The target is a ribosomal subunit interface protein from Bacteroidota: MKVQMHSVHFDADQKLLDFIQKRLDKLETFYDRVTEGEVILKLNNKDGIANKTVEIKLLVPGATLFSQEDAPSFEAAADAASESLKRQITKHKEKILAH

The starting binder is an antibody Fv: VH: EVQLVESGGGLIQPGGSLRLSCVVSGFDVGDDEMSWIRQAPGKGLEWVSVIKPSGNTNYADSVKGRFTISRDSSQNTLYLQMNSLRAEDTAVYYCARGDYPSWAWGQGTLVTVSS VL: DIQMTQSPSPLSASVGDRVTITCQASQDISNRLNWYQQKPGKAPKLLIHDATSLAAGVPSRFSGSGSGTDFTFTISSLQPEDIATYYCQQWLSAPYTFGGGTKVEIK

Predicted starting complex, target first:
């Protein structure tokens, strides 16, 4: 899927961006109607060691799905956000099929 | 239908403790980002705390170390444990669901901290 | 923390007037900004999300514009039922800070 990635006040390395892209491409295998994604990567300086934030917004027909998670690494935050989106994709598909 | 109902507010003396509850329905409390926001009488809105689906939390500096946000998925309830209460904590406390693009709010519960 | 500076506060206007409220972020928040309406004794109601997008069921006289650090909320023709306090909120990152609010009153 087409993904726009933004890092706030730091330069994200390509290995991280590729990791995130792969996770989002896996979500497309669950629902091939996911067309675009937007990712924001942030450092936050609050509340201990979980100082990396990943926000993911996915465009699907009739809705925008959204998750924002914190973790000690961007990879872990992206995994947490992707798991939330997977649940949302499942619920969205069930809503469409029921009607 | 999404509903959020706060309870547990009341009158308490400085230094006291109080636990707020927000019973939610129409969604699972653990699936979305959940926040507490407060409003002192005649004043503006102040974000207090958030708990994310992962379980990670954040707090405003004004409450850090005194307040604890938590949830119980079996009761579908969000909590705010408030310790070492101060007069400036007097406010209506709202719970809110971060469900993009909708941001659903409860009706609030009043906490008054006074001698 | 991202500071949100909202002006004017308060604001007096007549029914039918164009009302403009501004909100400035202390750093770039992209379009991660919401506008809320709050009437006395009620919870805030979302009017605009993502700086410019009208929430469901909100009258078209309400609009928002801006991106980055400077944002504007407009009521094209003030109605009596629009008397309320209006807040901006950034949601790019926690703490999800609010502006100080703008109380809109009738002259």
């Amino acid at each position: 899927m087409k993904v726009q990635m933004h890092s706030v006040h730091f330069d994200a390395d390509q290995k991280l961006l590729d990791f995130i892209q792969k996770r989002l491409d896996k979500l497309e295998t669950f629902y091939d109607r996911v067309t675009e994604g937007e990712v924001i990567l942030k450092l936050n300086n609050k509340d201990g060691i979980a100082n990396k934030t990943v926000e993911i917004k996915l465009l699907v027909p009739g809705a925008t799905l959204f998750s924002q998670e914190d973790a000690p690494s961007f990879e872990a935050a992206a995994d947490a956000a992707s798991e939330s989106l997977k649940r949302q994709i499942t619920k969205h598909k069930e809503k469409i099929l029921a009607h | 239908e999404v509903q959020l109902v706060e309870s547990g507010g009341g009158l308490i003396q400085p230094g006291g403790s109080l636990r707020l509850s927000c019973v939610v329905s129409g969604f699972d409390v653990g699936d979305d980002e959940m926040s507490w926001i407060r409003q002192a009488p005649g004043k503006g809105l102040e974000w207090v705390s958030v708990i994310k689906p992962s379980g990670n939390t954040n707090y405003a500096d004004s409450v850090k170390g005194r307040f604890t946000i938590s949830r119980d998925s079996s009761q579908n309830t969000l909590y705010l444990q408030m310790n070492s209460l101060r007069a400036e904590d007097t406010a209506v406390y709202y719970c809110a669901r971060g469900d993009y693009p909708s941001w659903a709010w409860g009706q609030g519960t009043l906490v008054t901290v006074s001698s | 923390d991202i500071q949100m500076t909202q002006s004017p506060s308060p604001l007096s206007a007549s029914v039918g007037d164009r009302v403009t409220i501004t909100c400035q972020a202390s750093q770039d928040i992209s379009n991660r900004l919401n506008w809320y309406q709050q009437k006395p004794g009620k919870a805030p109601k979302l009017l605009i999300h993502d700086a410019t997008s009208l929430a469901a069921g909100v009258p078209s006289r309400f609009s928002g514009s801006g991106s980055g650090t400077d944002f504007t909320f407009t009521i094209s023709s003030l109605q009596p039922e629009d008397i309320a306090t209006y807040y901006c909120q950034q949601w790019l990152s926690a703490p999800y800070t609010f502006g100080g609010g703008t109380k809109v009153e009738i002259k």

The site spans a set of strands bearing Glu55, Lys57, Phe66 and Gln68 through Asp70, a helix bearing Arg87 and Lys91, and nearby loops. Binder residues are tagged HC (heavy chain) or LC (light chain) and numbered sequentially along each chain; untagged residues are the target's. Every structure and outcome here is a plausible computed prediction that has not been checked by measurement.

Each mutant is built on and compared with the incumbent, the best design so far.

## HC Y59L

HC Tyr59, in CDR-H2, only grazes Lys46. Could Y59L give the binder a tighter hold? No, the predicted hold stays similar, and the incumbent remains. Leucine makes no lasting contact, so the ring probably contributes little.

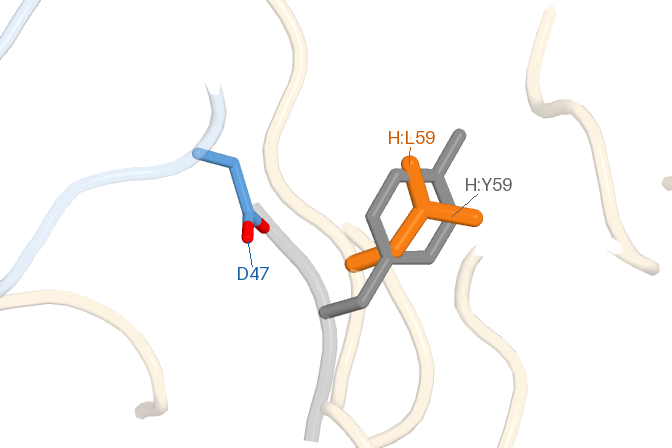
HC Y59L near Asp47, with the old side chain gray, the new one orange and the target blue. Dashes in these pictures mark polar contacts in a single prediction; the text follows the consensus of the predictions, so the two can differ.

## LC R32K and D50W

LC Arg32 forms salt bridges with Glu38 and Glu55 while sitting near the like-charged Lys57, which pairs with LC Asp50. With R32K and D50W, is the binder stronger or weaker? Much weaker, by prediction, and the pair is dropped. No reliable pose emerges. Trading the acid beside Lys57 for a bulky ring is a plausible cause, though this mutant cannot separate the replacements.

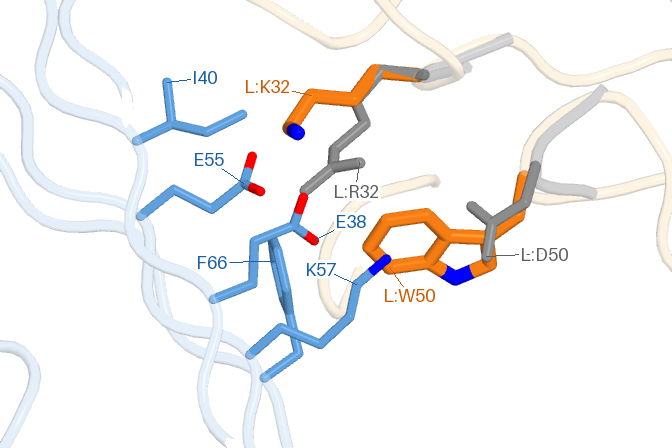
LC R32K and D50W laid onto the incumbent's pose, with Glu38, Glu55, Lys57 and Phe66.

## HC N56F and Y100D

HC Asn56 hydrogen-bonds to the Asp70 backbone, and HC Tyr100 rests against Lys57, Thr64 and Phe66. If we introduce N56F and Y100D, does binding go down? Yes, predicted binding drops sharply, so neither stays. The pose is uncertain, but phenylalanine's side chain cannot hydrogen-bond and aspartate lacks tyrosine's broad surface. Either loss could be responsible.

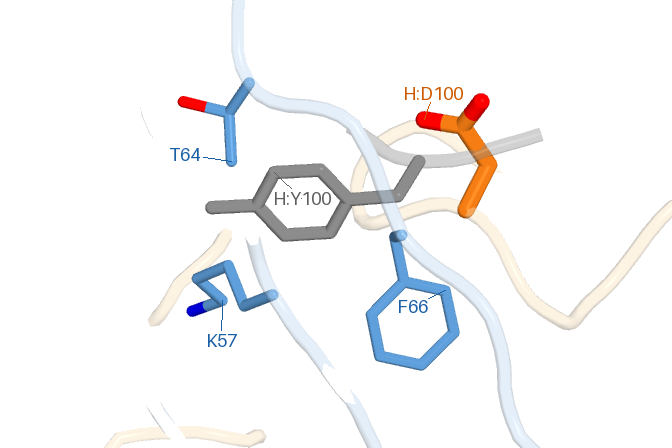
HC Y100D laid onto the incumbent's pose, with Lys57, Thr64 and Phe66.

## HC P53T and N58Y

HC Pro53 brushes Glu69 and Arg87, while HC Asn58 brushes Lys46 and Asp70. Could P53T with N58Y tighten the hold? No, the modelled hold is looser, and the incumbent stands. Without a trustworthy pose, the contacts cannot tell us why.

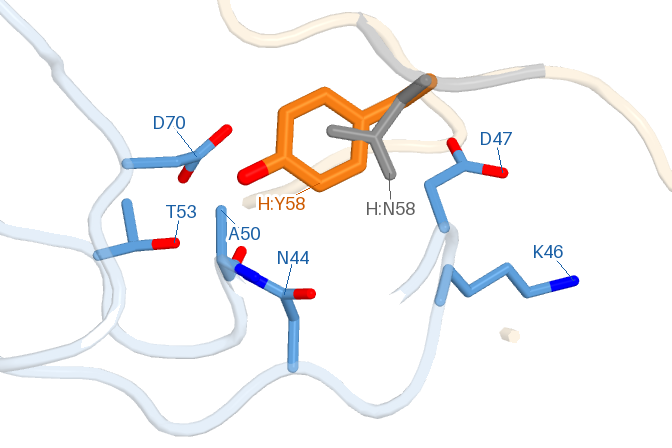
HC N58Y laid onto the incumbent's pose, near Lys46, Asp47 and Asp70.

## HC P53F

HC Pro53 again offers only its faint touch on Glu69 and Arg87. Would P53F make a stronger or weaker binder? Stronger, as computed, and this becomes the incumbent.

HC Phe53 lies against Glu83, Ser84 and Arg87 on the helix, and its backbone hydrogen-bonds to Glu69. Long charged side chains have nonpolar stems, which likely give the ring a surface that proline could hardly reach.

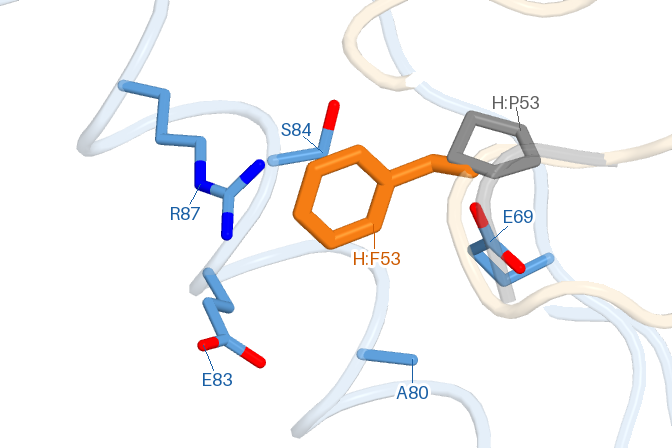
HC P53F with Glu69, Glu83, Ser84 and Arg87.

## HC S102A

HC Ser102, in CDR-H3, has no regular contact with the target. Does S102A lower binding? Yes, the predicted drop is steep, and serine stays. The mutant has no dependable pose. Contacts don't explain this, though an effect on the loop's shape is possible.

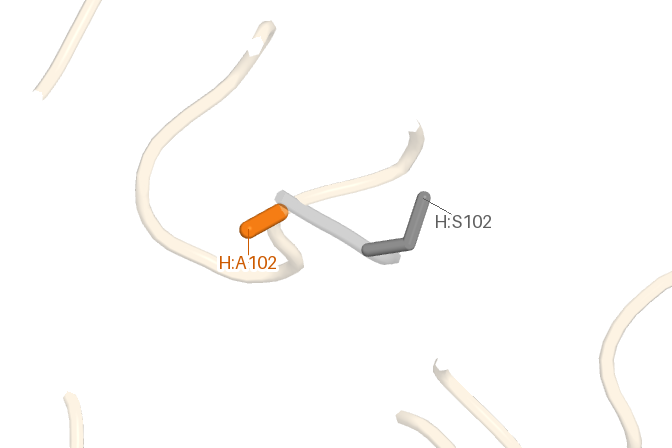
HC S102A, with no target residue close enough to draw.

## HC G30K

HC Gly30, in CDR-H1, makes no persistent contact. Could G30K improve the grip? No, the expected grip is about the same, so glycine remains. The lysine lands near Arg87, HC Arg97 now sits near Lys91, and LC Arg32 leaves Ile40. The like charges seem tolerated, perhaps because flexible side chains can turn toward water.

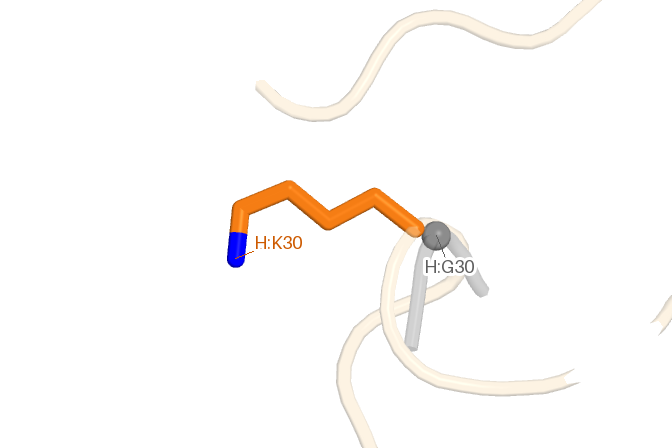
HC G30K, with no target residue within drawing range.

## HC N58Y and LC L92F

HC Asn58 has no stable contact in the incumbent. LC Leu92 leans on Ile40 and Lys42, and its backbone bonds to Gln68. Do N58Y and L92F make a stronger or weaker binder? Stronger, in the model, and both carry forward.

HC Tyr58 hydrogen-bonds to Asp70, while LC Phe92 lies against Lys42 and bonds to it through the backbone. The gain comes despite HC Lys52 losing its salt bridge to Asp70 and LC Arg32 losing Glu38 and Ile40. Tyrosine's longer reach may help, but credit belongs to the pair for now.

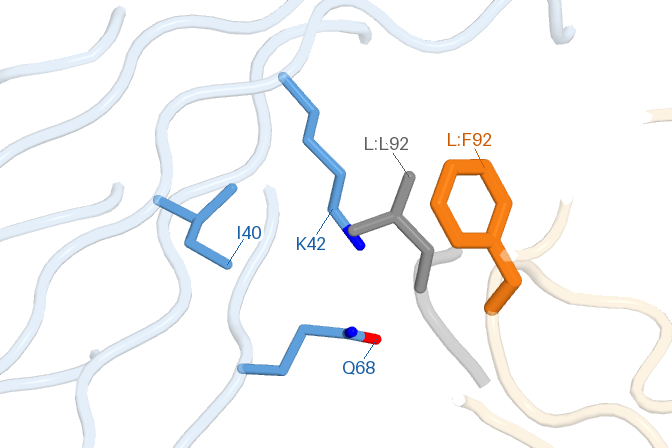
LC L92F with Ile40, Lys42 and Gln68.

## HC G98R

HC Gly98, in CDR-H3, has no steady partner on the target. If we introduce G98R, does binding fall? No, predicted binding rises greatly, giving a new incumbent.

HC Arg98 settles against Phe66. Elsewhere, the LC Trp91 backbone gains a hydrogen bond to Gln68, and LC Asp28 gains one to His9. Arginine's long stem and flat, charged tip suit an aromatic neighbor, and it probably fills space that glycine leaves empty.

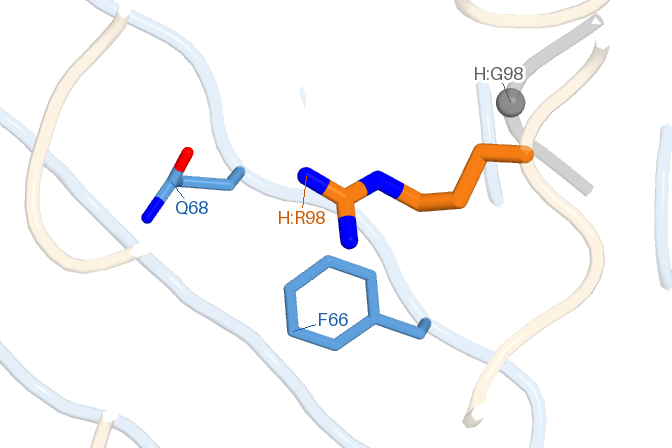
HC G98R with Phe66 and Gln68.

## HC G30D

HC Gly30 still has no lasting contact. Could G30D tighten the hold? No, the computed hold stays similar, and the replacement is set aside. Aspartate makes a salt bridge and a backbone hydrogen bond with Arg87, but HC Asp32 now sits near the like-charged Glu69. These may cancel, or an exposed salt bridge may simply be worth little.

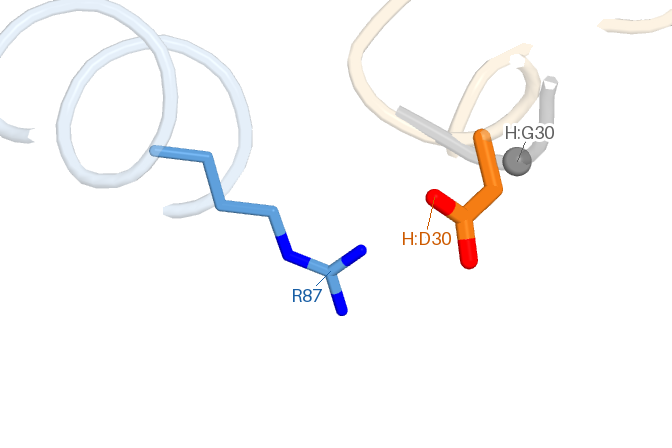
HC G30D with Arg87.

## HC R98V

HC Arg98 rests on Phe66. Would R98V leave the binder stronger or weaker? Far weaker, by prediction, so arginine stays. Valine appears too short to reach Phe66. HC Lys52 and LC Tyr96 also lose their hydrogen bonds to Gln68, and new packing between HC Tyr58 and Asp70 does not compensate.

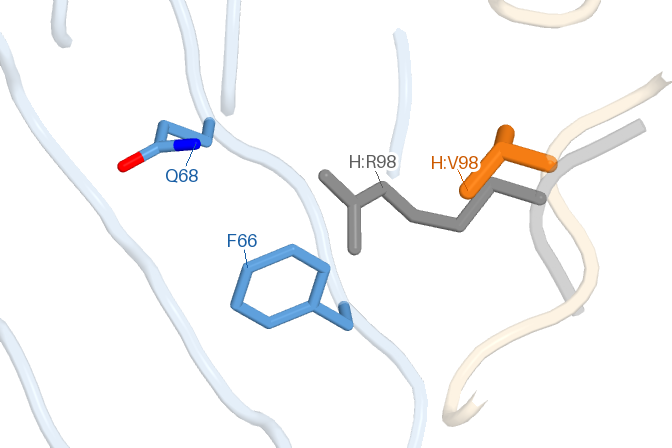
HC R98V with Phe66 and Gln68.

## HC D99E

HC Asp99 makes no consistent contact. Does D99E reduce binding? No, modelled binding holds steady, and the incumbent is unchanged. Glutamate keeps the charge and also finds no partner, so its extra length seems irrelevant.

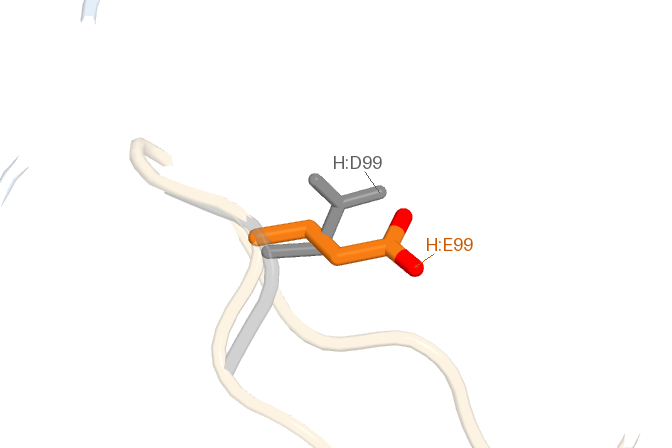
HC D99E, with no target residue near enough to show.

## LC F92L

LC Phe92 lies against Lys42, with backbone bonds to Lys42 and Gln68. Could reverting it with F92L give a tighter hold? No, the predicted hold is similar, and phenylalanine is retained.

Leucine keeps the Lys42 packing and the Gln68 bond, though the Lys42 bond and the LC Asp28 link to His9 disappear. The ring looks dispensable here, which suggests that HC N58Y drove the earlier paired gain.

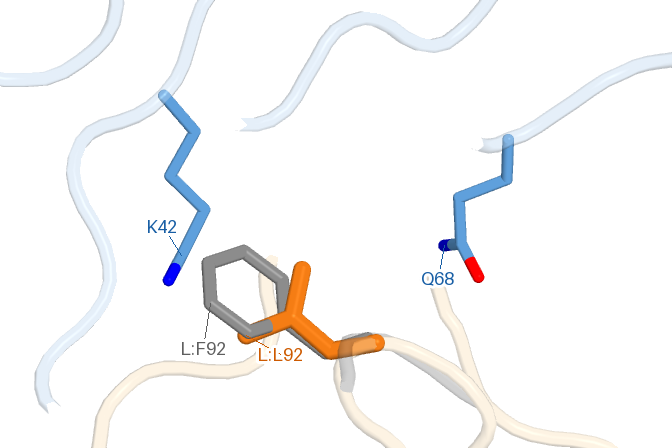
LC F92L with Lys42 and Gln68.

## LC D28E

LC Asp28 hydrogen-bonds to His9. Is the binder stronger or weaker with D28E? Neither; it is expected to be comparable, and aspartate stays. Glutamate only skims His9, so this peripheral bond probably carries little weight.

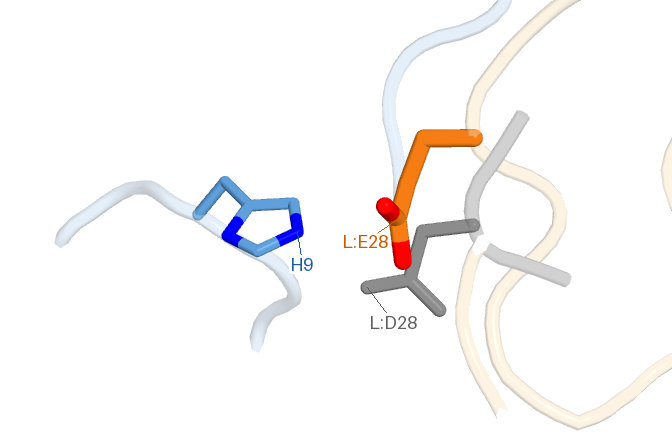
LC D28E with His9.

## HC G30D and S102G

Neither HC Gly30 nor HC Ser102 has a regular target contact. With G30D and S102G together, does binding go down? No, computed binding is about level, and neither is adopted.

HC Asp30 again pairs with Arg87, and HC Gly102 finds no partner. HC Asp28 pairs with Lys91 and the HC Asp31 backbone bonds to Ser84, while HC Asp32 again nears Glu69. Glycine's acceptance here argues against an essential serine hydroxyl, leaving the alanine result unexplained.

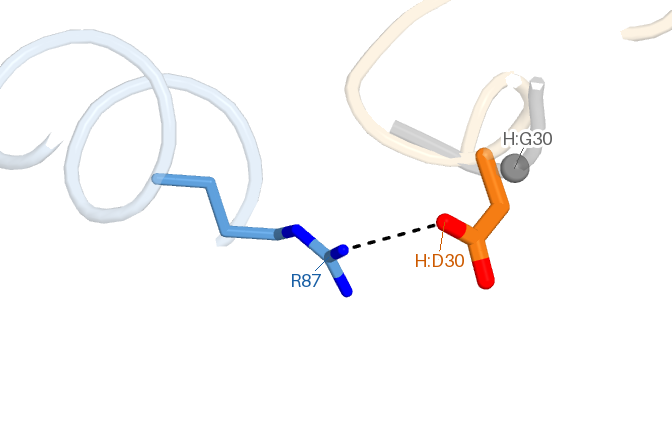
HC G30D with Arg87.

## HC R98M

HC Arg98 sits against Phe66. Could R98M tighten the hold? No, the predicted hold is much looser, and the mutant is discarded. Methionine still packs against Phe66, but HC Lys52 trades its Gln68 bond for a salt bridge to Asp70, and the LC Trp91 backbone loses Gln68 too. Reaching Phe66 is apparently not enough.

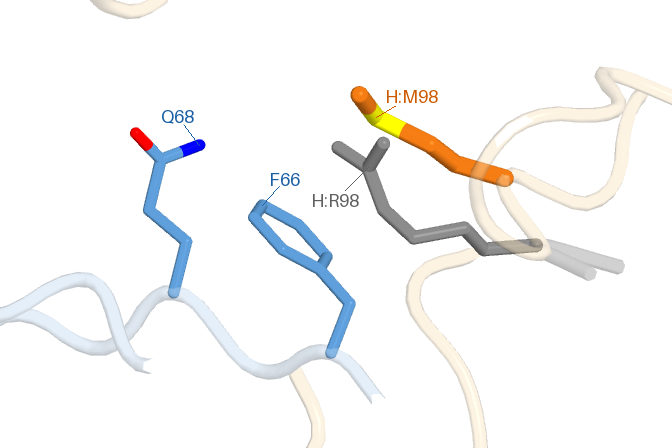
HC R98M with Phe66 and Gln68.

## HC R98Q

Starting again from HC Arg98 on Phe66, would R98Q make a stronger or weaker binder? Weaker, as modelled, so arginine remains.

Glutamine also reaches Phe66, while LC Arg32 regains Glu38 and LC Phe92 meets Val8. Yet the bond from HC Lys52 to Gln68 is lost, as with valine and methionine. Arginine may help organize the bonds around Gln68, a job that polar but uncharged glutamine does only partly.

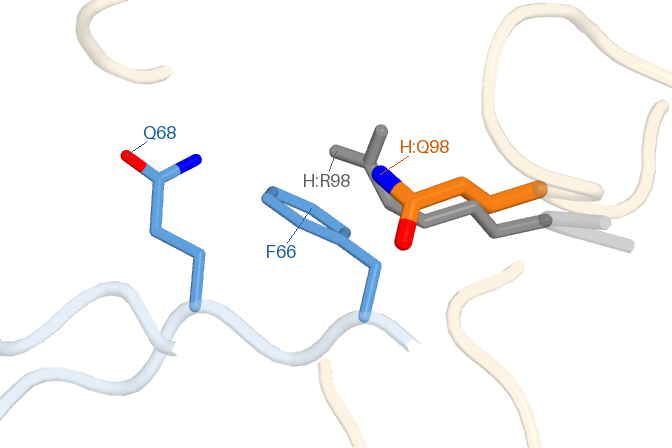
HC R98Q with Phe66 and Gln68.

## LC R32K

LC Arg32 pairs with Glu55 and lies near Lys57. Does R32K alone lower binding? No, predicted binding holds steady, and the incumbent stays. Lysine keeps the Glu55 salt bridge and avoids Lys57, so either positive side chain seems adequate. That points to LC D50W in the earlier double mutant, although the background has since changed.

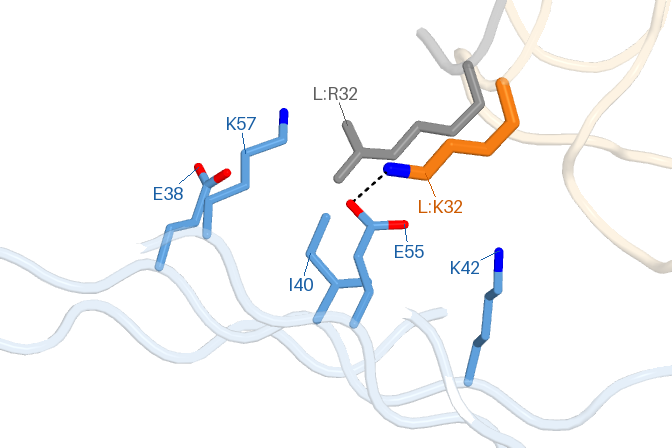
LC R32K with Glu38, Glu55 and Lys57.

## What this target wants

The best design carries HC P53F, N58Y and G98R plus LC L92F, and is predicted to bind far better than the start: VH: EVQLVESGGGLIQPGGSLRLSCVVSGFDVGDDEMSWIRQAPGKGLEWVSVIKFSGNTYYADSVKGRFTISRDSSQNTLYLQMNSLRAEDTAVYYCARRDYPSWAWGQGTLVTVSS VL: DIQMTQSPSPLSASVGDRVTITCQASQDISNRLNWYQQKPGKAPKLLIHDATSLAAGVPSRFSGSGSGTDFTFTISSLQPEDIATYYCQQWFSAPYTFGGGTKVEIK

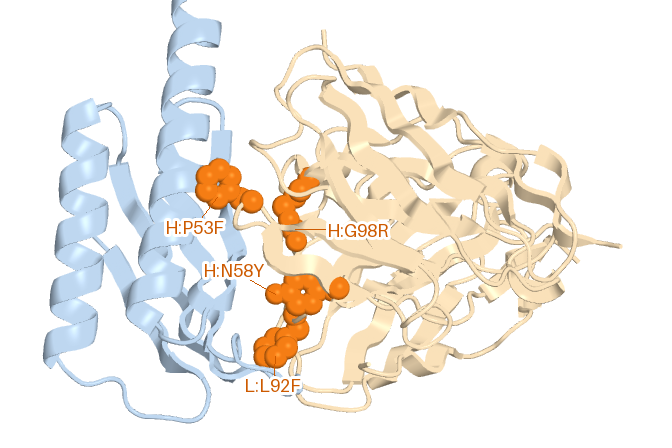
The final complex, with the target pale blue, the binder pale orange and the changed side chains as orange spheres.

The predictions favor arginine at HC 98 against Phe66, with Gln68 held by HC Lys52, LC Tyr96 and the backbones of LC 91 and 92. They favor phenylalanine at HC 53 against the helix, and probably tyrosine at HC 58 reaching Asp70. LC 32 can offer Glu55 either arginine or lysine, and LC 92 can meet Lys42 with either leucine or phenylalanine.

LC Asp50, HC Asn56 and HC Tyr100 look worth keeping, though each was changed only as part of a pair. The predictions disfavor valine, methionine or glutamine at HC 98 and alanine at HC 102, and they show no clear reward for adding charge at HC 30.